Q: The target is a DUF5659 domain-containing protein from Desulfuromonadia: MKTFETESIDLAAFLTAAGNPPTVYLKPNASRALFEFTETEELREAIVSYERGAALPAKKLLTTRSALYREASRVVREGGGR

The starting design is a 73-residue minibinder: GFTREQRRHARRIVRAIRRSGRISGAARLAIRALEDEQPERFLPYLEAILANAERHRVLGRSPDYARLRASLN

What does the site look like?

A: Every structure and binding effect here is computed rather than measured. The target offers a strand carrying T3, F4 and E5, loop residues K2 and E39, and a helical surface including E41, R44, I47, V48, E51 and R52. The binder meets these mainly with helices 2 and 3. Each candidate is built on, and compared with, the best design so far, called the template.

Q: Binder loop residue S24 hydrogen-bonds to target E51. Does S24→R impair binding?

A: Yes, predicted binding is impaired. The arginine loses that bond and only grazes target S8, so its long side chain probably suits this spot less well. S24 stays.

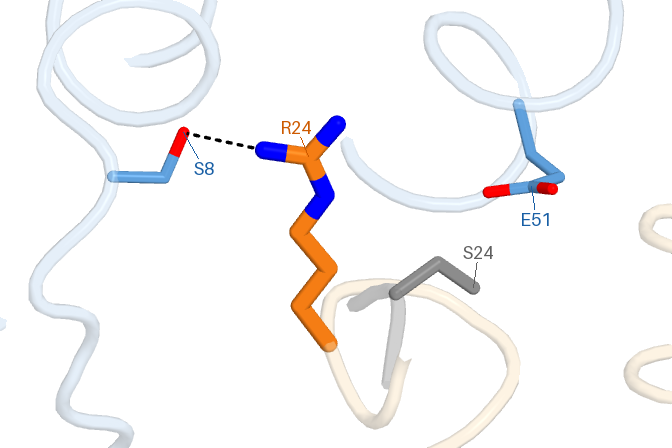
S24→R near target S8 and E51, with the old side chain gray, the new one orange and target residues blue. Here and below, any dashes link polar atoms that lie close in one sampled model; a bond that most other predictions lack is treated as absent in the text.

Q: Binder E47, in helix 3, just brushes target R52. Is the E47→Y candidate a better binder than the template?

A: No, it is predicted to be poorer. Tyrosine also just brushes R52, so the contacts don't explain the drop. Removing a negative charge near that arginine may contribute.

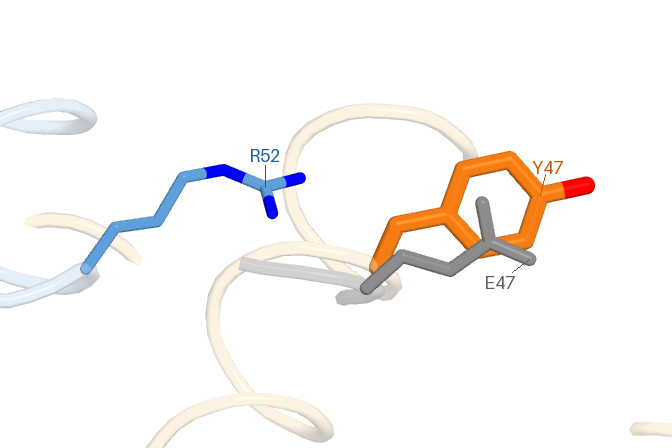
E47→Y beside target R52.

Q: Binder R28, in helix 2, hydrogen-bonds to the backbone of target E5. Should I worry that R28→Q might wreck binding?

A: No, it is expected to enhance it, and this candidate becomes the template. Glutamine keeps the backbone bond and also rests against target F4. Its shorter, neutral side chain seems to fit the strand more snugly.

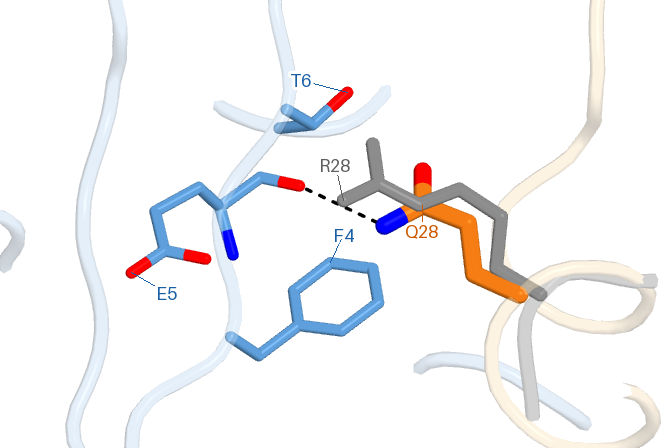
R28→Q with target F4, E5 and T6.

Q: Binder A48, in helix 3, sits against target E51 and R52. How does predicted affinity change with A48→H?

A: Predicted affinity falls sharply. Histidine lies against target V48 instead. Binder A26 loses its packing with target E51, while the backbones of binder G25 and A26 gain hydrogen bonds to it. The rigid ring probably forces a close-fitting interface to shift.

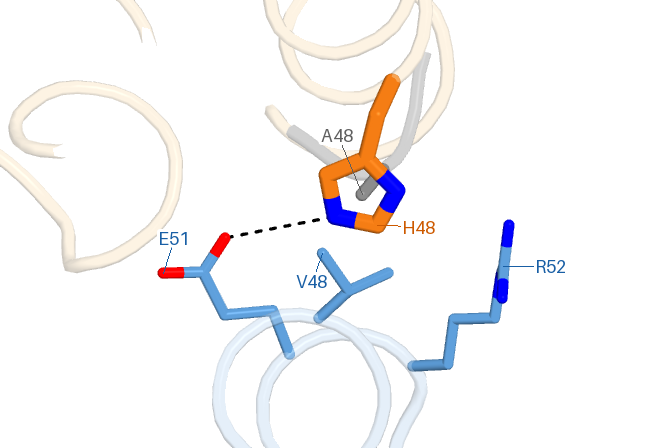
A48→H with target V48, E51 and R52.

Q: Does A48→L, replacing that same alanine, hurt binding?

A: No, modelled binding is essentially unchanged, so the template keeps alanine. Leucine contacts target V48, E51 and R52, and binder N52 now meets target E51. However, binder S24 loses its bond to target E51, and binder L29 leaves target F4. The gains and losses plausibly cancel.

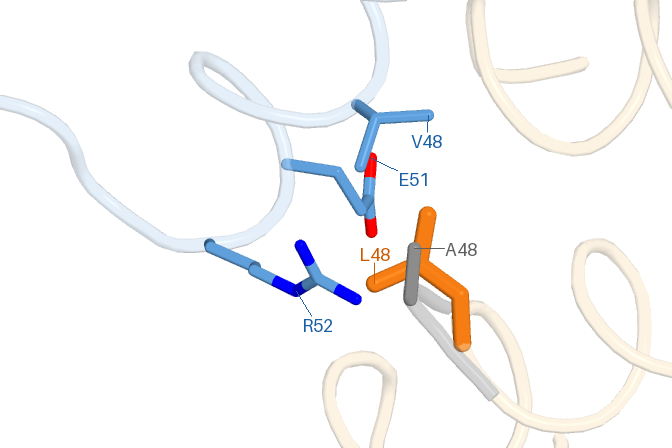
A48→L with target V48, E51 and R52.

Q: Returning to binder S24 and its hydrogen bond with target E51, does S24→N impair binding?

A: Yes, computed binding is impaired. Asparagine bonds to target T6 instead. Like arginine, it is larger than serine and gives up E51, so either size or the change of partner could be responsible.

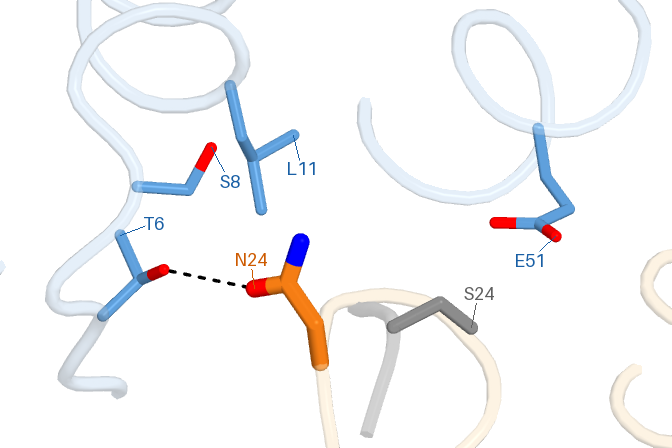
S24→N with target T6, S8, L11 and E51.

Q: Binder A48 still lies against target E51 and R52. Does A48→S make a better binder than the template?

A: No, the prediction is a poorer one. Serine packs only against target R52, and binder L29 loses target F4. Since leucine is tolerated while serine and histidine are not, the position seems to prefer nonpolar side chains.

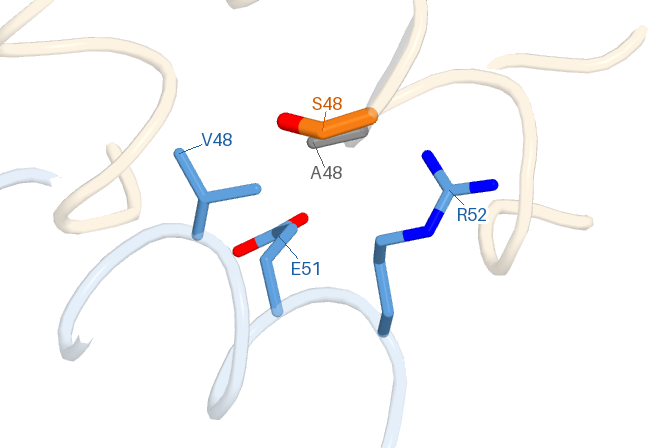
A48→S with target V48, E51 and R52.

Q: Binder Q28 touches target F4 and bonds to the backbone of target E5. I'm worried Q28→L might spoil binding. Should I be?

A: Yes, binding is predicted to worsen. Leucine still meets F4, but its side chain cannot hydrogen-bond, and binder L29 loses its own F4 contact. Glutamine likely does best because it combines packing with the backbone bond.

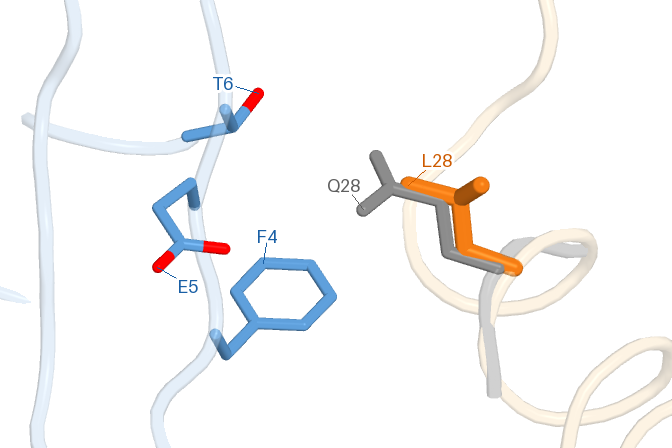
Q28→L with target F4, E5 and T6.

Q: Binder I49, in helix 3, makes only glancing contact with target E51. Describe the change in predicted affinity from I49→E.

A: Predicted affinity falls. The substitution puts a negative charge near E51, and binder S24 loses its bond to that residue. Repulsion between the glutamates is the likely cause.

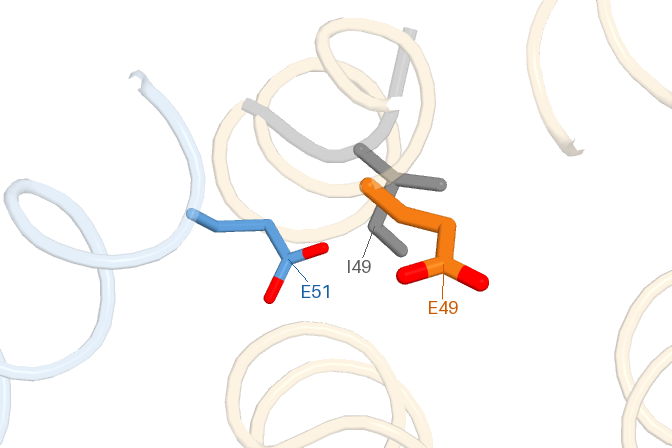
I49→E beside target E51.

Q: Does I49→H, at that same lightly touching position, hurt binding?

A: No, it is predicted to help, and H49 joins the template. Histidine also only skims target E51, while binder A48 shifts from target E51 to V48. Binder S24 loses its bond to target E51, so that bond appears dispensable. These contacts don't clearly explain the gain.

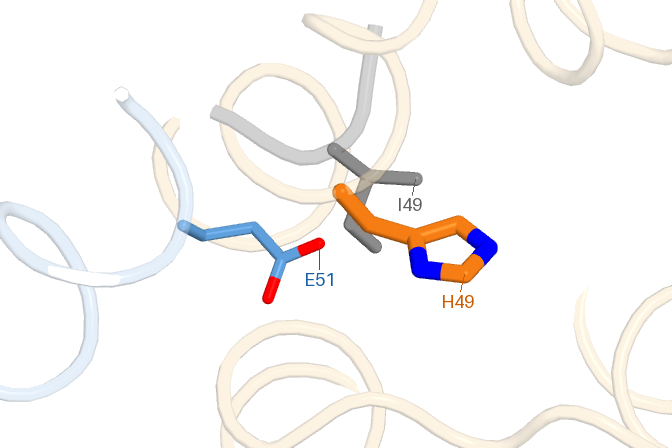
I49→H beside target E51.

Q: Binder L29, in helix 2, nestles against target F4, R44 and I47. Does L29→W impair binding?

A: Yes, predicted binding is severely impaired. No reliable bound arrangement emerges, so there are no new contacts to interpret. Tryptophan is probably too bulky for the space leucine fills.

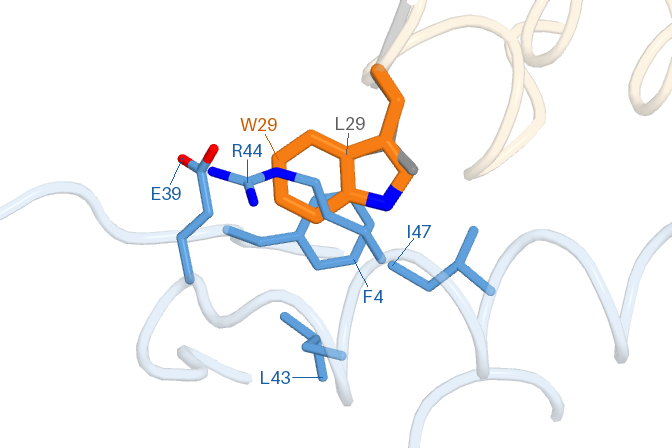
L29→W with target F4, E39, L43, R44 and I47.

Q: Binder I23 and N52 in loops, P44 in helix 3 and A66 in helix 5 make no lasting target contact. Is I23→L + P44→L + N52→S + A66→L a better binder than the template?

A: Yes, it is modelled as better, and all four substitutions carry forward. Binder L44 grazes target R52, the other three still make no consistent contact, and binder A51 now settles against R52. Helix 3 may sit differently, but no single substitution can take the credit.

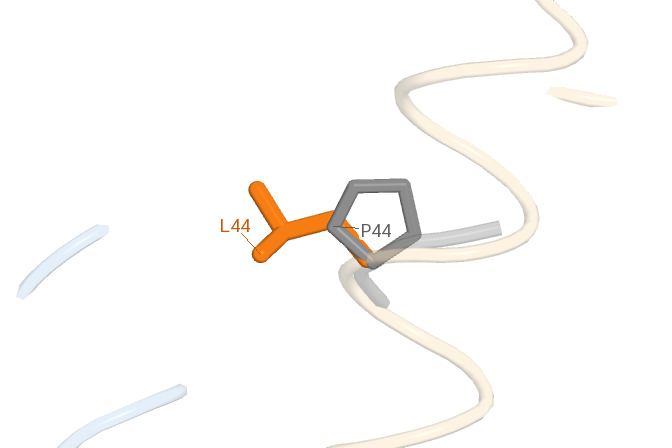
P44→L, with no target residue near enough to be drawn.

Q: Binder H49 skims target E51, while binder S52 and helix 5 residues R67 and R69 have no stable target contact. Should I worry about H49→E + S52→N + R67→A + R69→K?

A: Yes, binding is expected to worsen. Binder E49 sits near target E51, and the other three remain uninvolved in steady contacts. Binder R55 loses its salt bridge to target E51, and binder Q28 its bond to the target's E5 backbone. Repulsion would fit the earlier I49→E result, though this candidate doesn't isolate it.

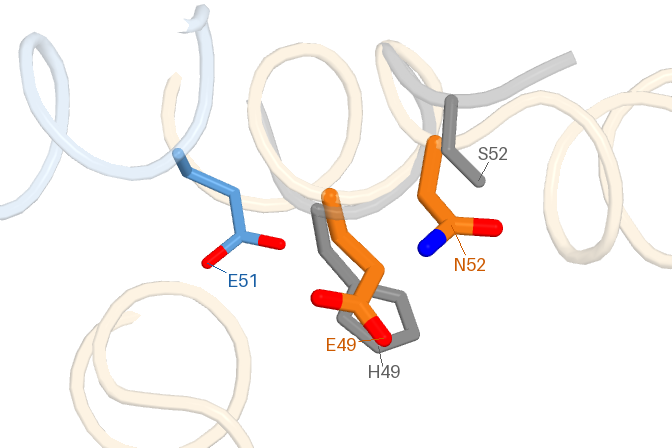
H49→E + S52→N with target E51.

Q: Binder Y45, in helix 3, leans on target V48. What happens to predicted affinity with Y45→Q?

A: Predicted affinity falls. Glutamine hydrogen-bonds to the backbone of target R44 instead. Binder L29 and R32 gain packing with target E39, and binder R41 presses against target R44 but loses its salt bridge to target E41. The new contacts apparently cannot replace the aromatic packing and that bridge.

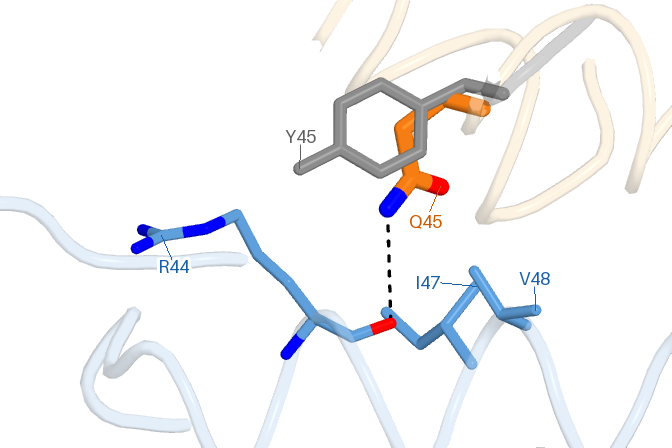
Y45→Q with target R44, I47 and V48.

Q: Binder A48 now rests on target V48. Does A48→W hurt binding?

A: Yes, it hurts predicted binding badly, and the binder cannot be placed with confidence. Together with the histidine result, this suggests there is no room for a rigid ring.

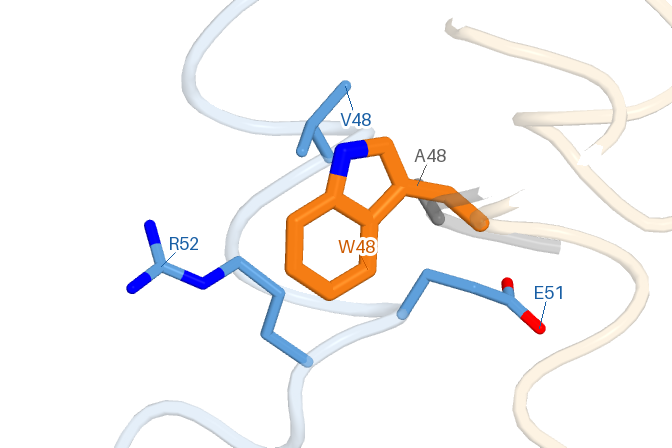
A48→W with target V48, E51 and R52.

Q: Binder G25, in helix 2, lightly touches target F4, L11, I47 and E51. Does G25→I impair binding?

A: Yes, computed binding is greatly impaired, with no dependable model of the complex. Glycine probably lets the helix approach more closely than a branched side chain would allow.

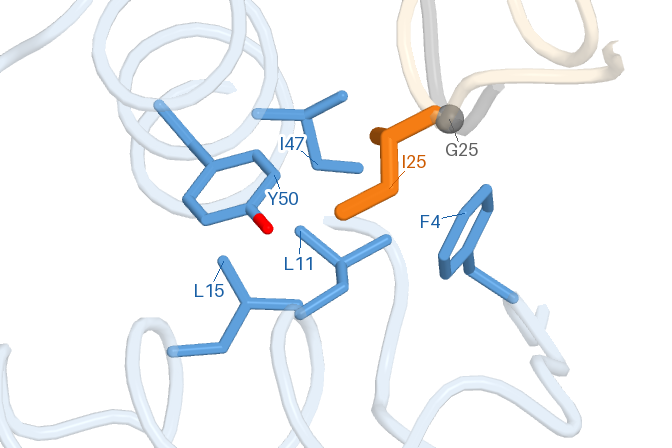
G25→I laid onto the template's pose, with target F4, L11, L15, I47 and Y50.

Q: Which design is best overall?

A: The one carrying I23→L + R28→Q + P44→L + I49→H + N52→S + A66→L. It is predicted to bind far better than the start, and its interface is modelled with confidence.

Its sequence is: GFTREQRRHARRIVRAIRRSGRLSGAAQLAIRALEDEQPERFLLYLEAHLASAERHRVLGRSPDYLRLRASLN

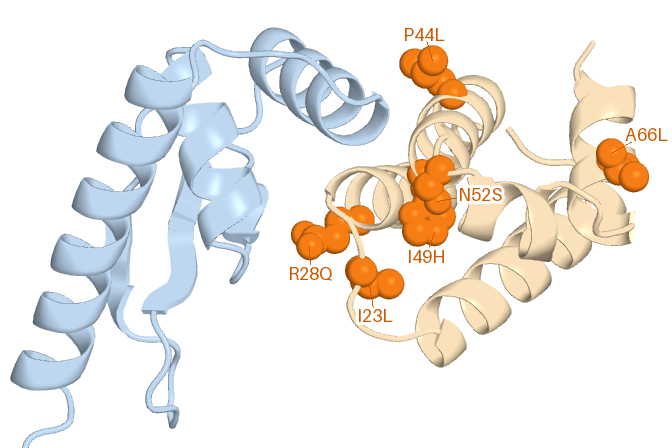
The final complex, with the target pale blue, the binder pale orange and side chains that differ from the start as orange spheres.

Q: What does this target want from a binder?

A: On binder helix 2, the predictions favor glycine at 25, glutamine at 28 to meet both target F4 and the E5 backbone, and leucine at 29 against target R44 and I47. On helix 3, they favor tyrosine at 45 and alanine at 48, both against target V48, with leucine tolerated at 48. They also prefer the binder's S24, E47 and H49 to the alternatives tried, for less certain reasons.

Around these, binder A26 and A51 rest against target E51 and R52 respectively. Salt bridges link binder R32 to target E5 and E39, binder D36 to target K2, binder R41 to target E41, and binder R55 to target E51, though no candidate varies these binder positions.

The predictions disfavor added bulk at binder positions 25 and 29, rings or polar groups at 48, negative charge at 49, and giving up either the hydrogen bond at 28 or the aromatic packing at 45.